Changing a minibinder against a Rib/alpha-like domain

The target is the Rib/alpha-like domain-containing protein from Ligilactobacillus agilis.

Target sequence: DENGKTQADKNDAKATDGLTTDLNKVPAAKDSVTVTDPDKKPVTDFEANWTKEPDVSKPGKSTGTVEITYPDGSKETVEVPVTVRDENGKTQADKNDAKATDGLTTDLNKVPAAKDSVTVTDPDKK

Starting binder: SRERAEAMKELVRFLLSLVKRPQDRAMLRIILEWLQANEGKEISDADWREIYKVVGEIVERFLAQ

This is the structural model for those sequences.
Amino acid sequence: DENGKTQADKNDAKATDGLTTDLNKVPAAKDSVTVTDPDKKPVTDFEANWTKEPDVSKPGKSTGTVEITYPDGSKETVEVPVTVRDENGKTQADKNDAKATDGLTTDLNKVPAAKDSVTVTDPDKK
Amino acid sequence: SRERAEAMKELVRFLLSLVKRPQDRAMLRIILEWLQANEGKEISDADWREIYKVVGEIVERFLAQ
């Protein structure tokens, strides 16, 4: 590199804002960083690996470290905060969606699915 | 063109109201900010191609959930 301008030098890599994950699931490293070039455009051509995985075994905040490797061989690291959800947030949504009423998981009277906006306001809209 | 950039900004804002996946939201914000910073400038075909690719993948993921 004649002037020391590598892709790591030119690009701006940051932790993905608002990164959350389910309990016991480590997010993909490539989904955990965002990269922009000097013109602020998104850059997607890079490899990313955790050099330190966040602790996802407990709900709450944890921090990992991602190493980004660019096609020119240059590298940089990013500290990535991750918020880990508890089982209740994940388990509740899964159960409601998957089992009881397929696509009709809100409270039966919460309106839109079976009873409310369609049935009440008209005789039988398509 | 200017009309296309405005339409894309509106689409991205709409998607930000629906999409919850953090990586997809982050990419949408990057695209929106870039389009805002480049109002009035011609956007190259290569830049449009990248924007369409990223936004299209986000839409596909959202519709598949």

All structures here are computed, and every effect on binding is judged from those models, not measured.

What happens with Arg21→Ile + Pro22→Leu, where a binder loop enters helix 2? Result: predicted binding is far weaker. Originally, Arg21 forms a salt bridge with target Asp31, and Pro22 rests against target Gly18 and Leu19. Isoleucine cannot pair with a charge, but the candidate has no reliable modelled placement, so its new contacts are unknown.

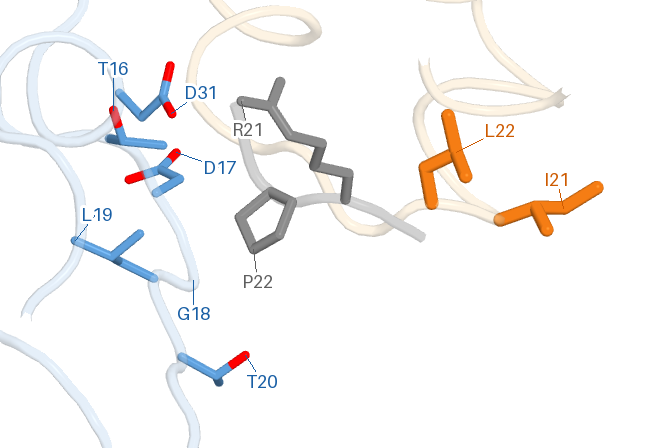
Arg21→Ile + Pro22→Leu overlaid on the earlier placement near target Gly18, Leu19 and Asp31, with old side chains gray, new ones orange and target residues blue. In every panel, a dashed line is a polar contact in that particular model; only those that persist from model to model count as bonds in the text.

How does Ile30→Ala + Ile31→Leu fare in helix 2? Result: it scores far below the starting design. Binder Ile30 lies against target Thr34, Thr36 and Pro42, while Ile31 grazes Pro42. Alanine would cover less of this patch, although the candidate cannot be placed with confidence and neither change is tested alone.

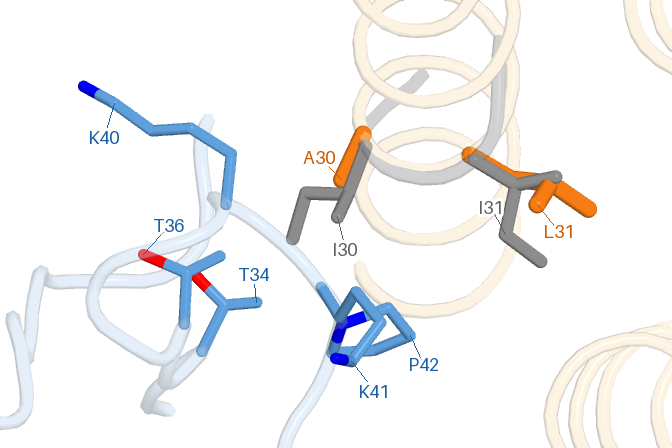
Ile30→Ala + Ile31→Leu overlaid on the earlier placement near target Thr34, Thr36 and Pro42.

What does Trp34→Tyr do, further along helix 2? Result: the modelled interaction gets weaker. Both rings lie against target Lys40 and Lys41, but only tryptophan hydrogen-bonds to the backbone of target Asp39, and the binder moves. Tyrosine's hydroxyl apparently cannot stand in for the tryptophan ring's NH.

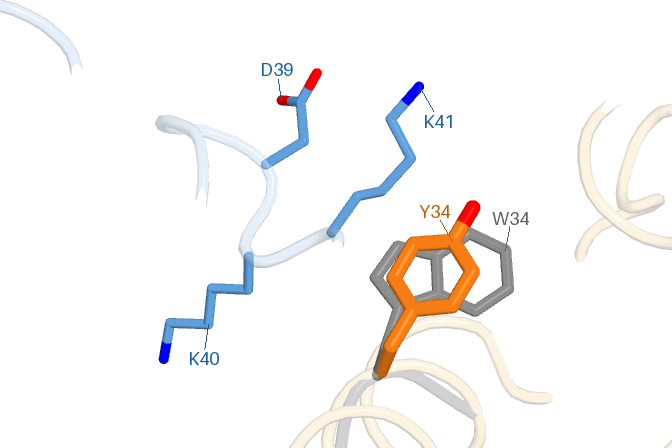
Trp34→Tyr near target Asp39, Lys40 and Lys41, with the old binder overlaid on the new placement.

What follows from Ala26→Met in helix 2? Result: the change is predicted to be harmful. Alanine only brushes target Thr16 and Thr34, whereas methionine presses against both and reaches Lys14 and Asp17. The binder repositions, and its Gln23 trades a hydrogen bond to target Thr16 for one to the target's Lys30 backbone. The added bulk may disturb the neighbouring fit.

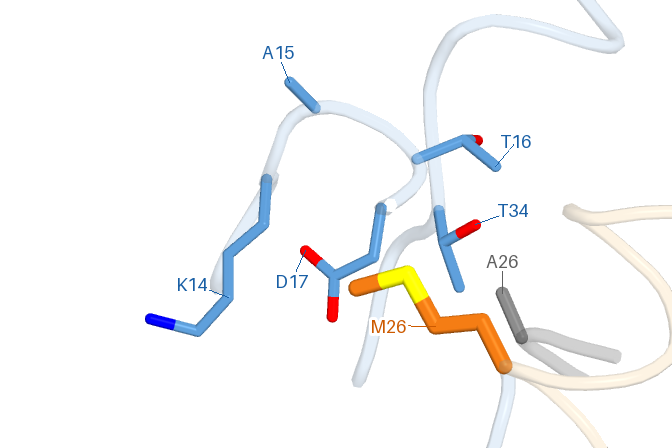
Ala26→Met beside target Lys14, Thr16, Asp17 and Thr34.

What about Ser17→His + Tyr52→Phe, in helices 1 and 3? Result: predicted binding is stronger, and this becomes the best design so far. Neither position touches the target consistently, before or after. The binder settles differently, but direct contacts do not explain the gain, and neither change can claim it alone.

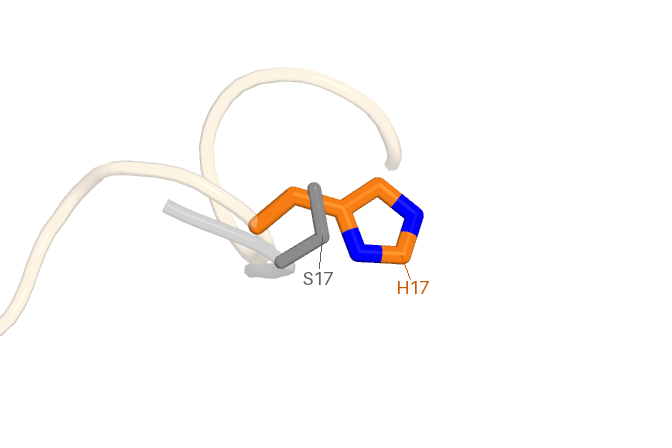
Ser17→His, with no target residue near enough to draw.

How does Trp34→Tyr behave on this new background? Result: it scores below the best design so far. Tyrosine keeps the contact with target Lys40 and Lys41 but loses the bond to the Asp39 backbone. Binder Gln23 also gives up hydrogen bonds to target Thr16 and the Val33 backbone, while gaining contact with Leu19, so the effect seems to travel along the helix.

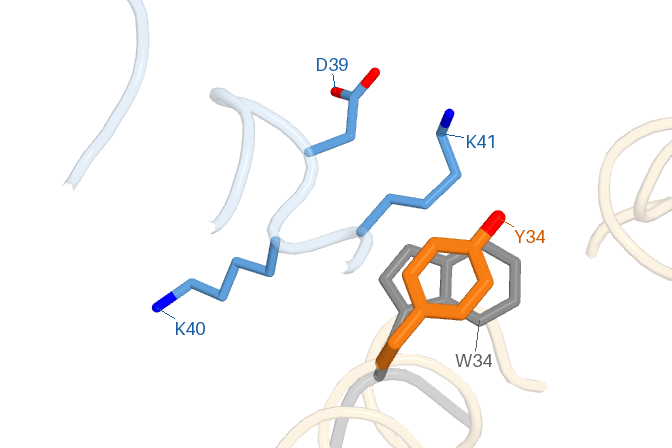
Trp34→Tyr beside target Asp39, Lys40 and Lys41.

What is the effect of Gln23→Thr + Met27→His in helix 2? Result: the modelled interaction gets stronger, and both changes are carried forward. Like glutamine, threonine hydrogen-bonds to target Thr16 and touches Asp31, but its backbone partner is Asp31 instead of Val33. Histidine takes over methionine's contact with target Pro42.

As the binder resettles, its Ile30 reaches target Lys41 and its Trp34 adds a hydrogen bond to the target's Asp39 side chain. These gains may outweigh binder Pro22 leaving target Gly18 and binder Asp47 nearing the like-charged Asp39. The credit belongs to the pair of changes.

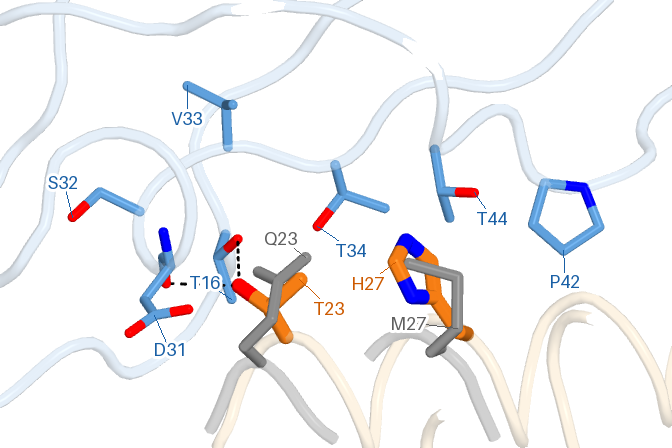
Gln23→Thr + Met27→His near target Thr16, Asp31, Val33 and Pro42.

How does Arg21→Asn + Trp34→Tyr compare? Result: it scores far below the best design so far. Short, neutral asparagine loses the salt bridge to target Asp31 and finds no lasting partner. Tyrosine touches target Asp39 and Lys41 without tryptophan's hydrogen bonds. Binder Asp47 and Glu50 move clear of target acids, but that relief apparently cannot offset the losses.

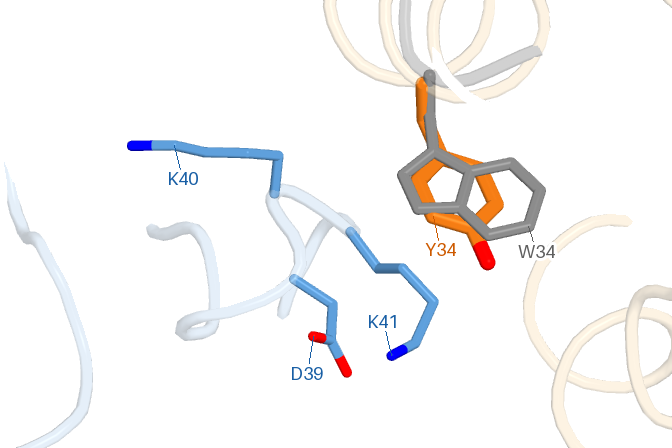
Trp34→Tyr near target Asp39, Lys40 and Lys41.

What comes of Ile30→Tyr + Asp47→Glu, in helices 2 and 3? Result: the pair is predicted to be very harmful. Beforehand, Ile30 fits against target Thr36, Lys41 and Pro42, and Asp47 forms a salt bridge with Lys41. A large ring might crowd that patch and a longer acid might miss its partner, but no dependable arrangement emerges to check either idea.

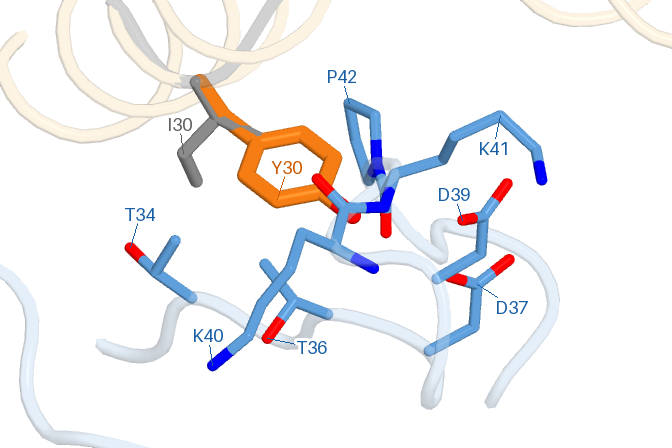
Ile30→Tyr overlaid on the earlier placement near target Thr36, Lys41 and Pro42.

What does Arg21→Leu + His27→Gln bring? Result: predicted binding is much weaker. Leucine still touches target Asp31 but has no charge for a salt bridge. Glutamine only skims target Pro42 and Thr44, where histidine sat against Pro42. Either loss could contribute.

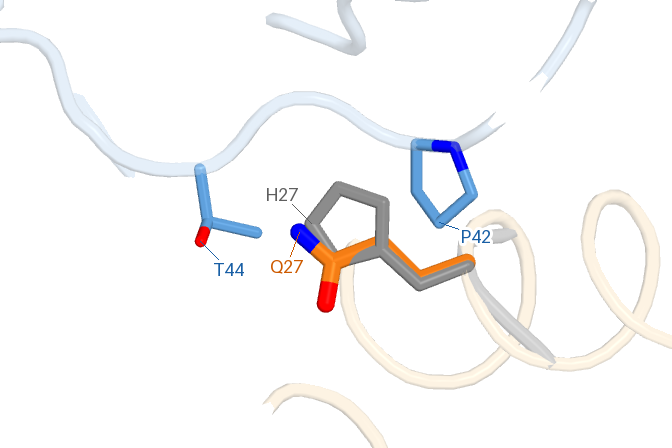
His27→Gln near target Pro42 and Thr44, with the old binder overlaid on the new placement.

What does Trp34→Tyr alone do with Thr23 and His27 in place? Result: the modelled interaction gets much weaker. Tyrosine lies against target Asp39, Lys40 and Lys41, but the hydrogen bonds to Asp39 are gone. The binder shifts, parting its Pro22 from target Leu19 and breaking its Thr23 bond to target Thr16. This suggests that tryptophan helps position the whole helix.

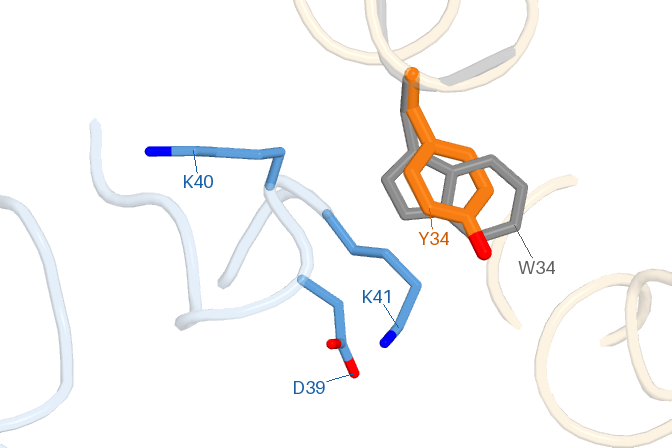
Trp34→Tyr by target Asp39, Lys40 and Lys41, with the old binder overlaid on the new placement.

How does Ala26→Pro fare within helix 2? Result: it scores far below the best design so far. Both residues make only glancing contact with target Thr34, but binder Thr23 loses its hydrogen bond to target Thr16. Proline lacks a backbone NH and may distort the turn carrying Thr23.

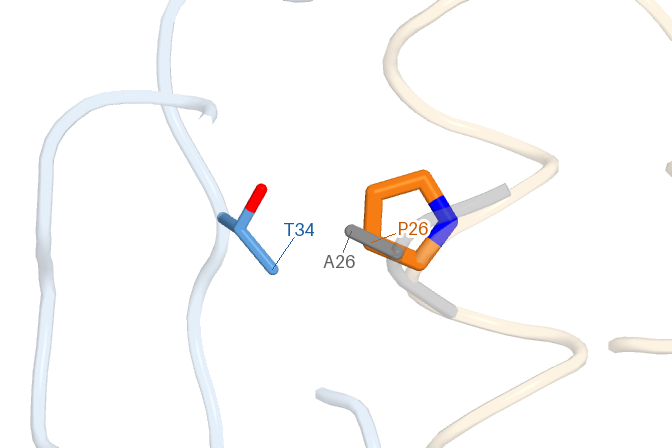
Ala26→Pro beside target Thr34.

What happens with Ala26→Glu + Asp47→Glu? Result: together they are predicted to be strongly harmful. Glu26 makes fuller contact with target Thr34 than alanine did, but brings negative charge near target Asp17. Glu47 loses the salt bridge to target Lys41 while staying near Asp39, and the binder moves. Added repulsion and lost attraction are both plausible causes.

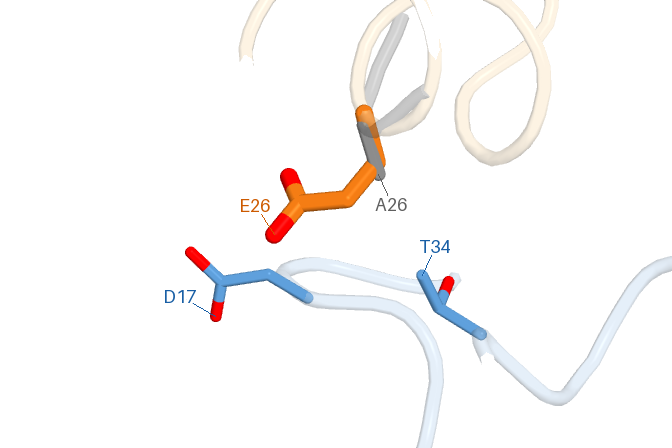
Ala26→Glu near target Asp17 and Thr34.

What about Arg21→Tyr + Glu50→Tyr, in the loop and helix 3? Result: predicted binding is far weaker. Tyr21 replaces the salt bridge to target Asp31 with a hydrogen bond. Glu50 lay against target Lys41, near Asp37, whereas Tyr50 touches target Pro42 and hydrogen-bonds to the backbone there and at Thr44. The binder repositions, and its Pro22 leaves target Leu19. The new bonds apparently do not compensate.

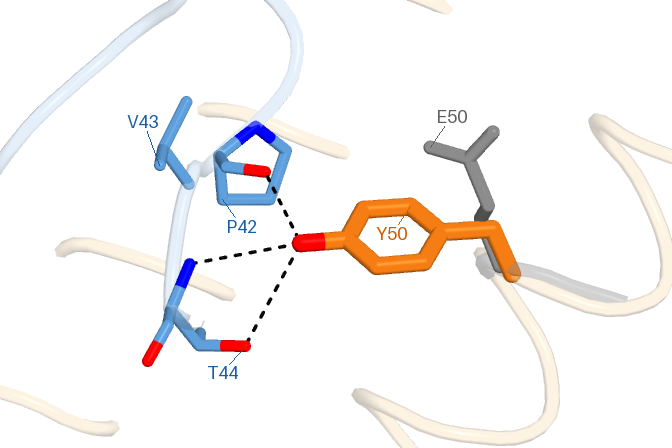
Glu50→Tyr near target Pro42, Val43 and Thr44, with the old binder overlaid on the new placement.

What is the effect of Ile30→Glu + Glu57→Asp, in helices 2 and 3? Result: the modelled interaction gets far weaker. Glu30 still touches target Thr36 and Pro42 but no longer Lys41, and Asp57 drops a faint contact with target Thr44. Binder Trp34 loses its bonds to target Asp39, and binder Pro22 leaves target Leu19. A charged group probably suits isoleucine's patch poorly, though that change is not isolated.

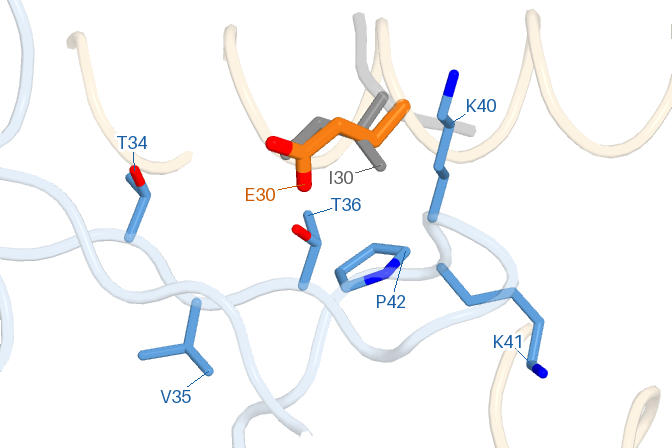
Ile30→Glu near target Thr36, Lys41 and Pro42.

What does Thr23→Asn do, early in helix 2? Result: the change is predicted to be helpful and is kept. Asparagine preserves the hydrogen bonds to target Thr16 and the Asp31 backbone and adds one to the Val33 backbone. Its short amide can both donate and accept, and it combines the backbone partners that glutamine and threonine reached separately. The gain comes even though binder His27 leaves target Pro42, binder Ile30 leaves target Lys41, and binder Trp34 loses its bond to the target's Asp39 side chain.

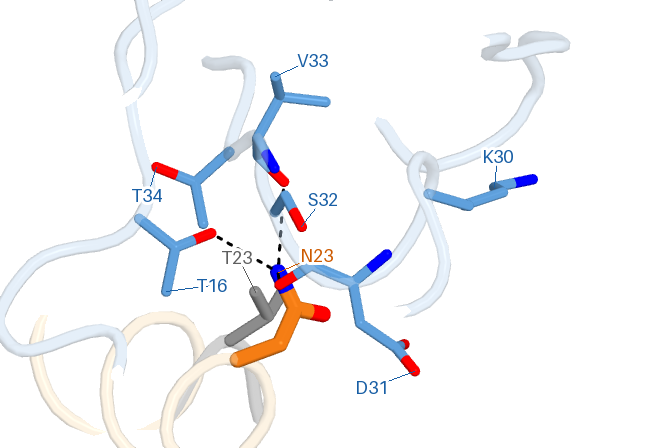
Thr23→Asn among target Thr16, Asp31 and Val33.

How does Arg21→Ile fare by itself? Result: it scores below the best design so far. The salt bridge to target Asp31 disappears, and isoleucine makes no persistent contact in its place. This isolates position 21 and supports the inference that its long, positive side chain matters.

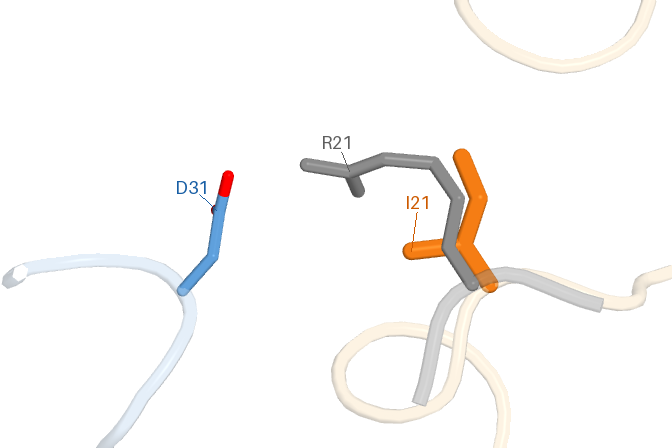
Arg21→Ile near target Asp31.

The best design overall is the Thr23→Asn candidate, which differs from the start by Ser17→His + Gln23→Asn + Met27→His + Tyr52→Phe. Its predicted binding is far stronger than the starting design's, and its interface is modelled with confidence.

Final binder: SRERAEAMKELVRFLLHLVKRPNDRAHLRIILEWLQANEGKEISDADWREIFKVVGEIVERFLAQ

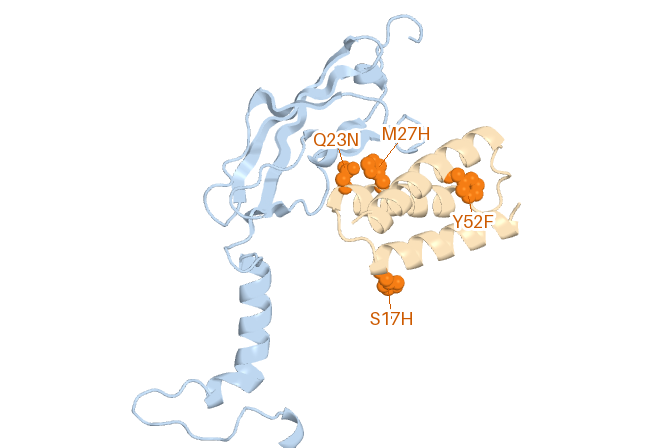
The final complex, with the target pale blue, the binder pale orange and side chains that differ from the start as orange spheres.

The predictions favor an interface carried by binder helix 2 and the loop before it. They favor arginine at position 21 to pair with target Asp31, and asparagine at 23 to bond with target Thr16 and the backbone of Asp31 and Val33. At 34 they favor tryptophan, which lies along target Lys40 and Lys41 while bonding to the Asp39 backbone.

With less certainty, because these positions changed only in pairs, they favor nonpolar Pro22 against target Leu19, Ile30 against target Thr36 and Pro42, Ile31 against Pro42, and the short acid Asp47 paired with target Lys41. His17, His27 and Phe52 arrived with predicted gains, but their individual roles are unresolved.

The models argue against neutral replacements at 21, tyrosine at 34, and methionine or proline in place of the small Ala26. More tentatively, they discourage glutamate at 26 or 47, and shrinking, enlarging or charging Ile30.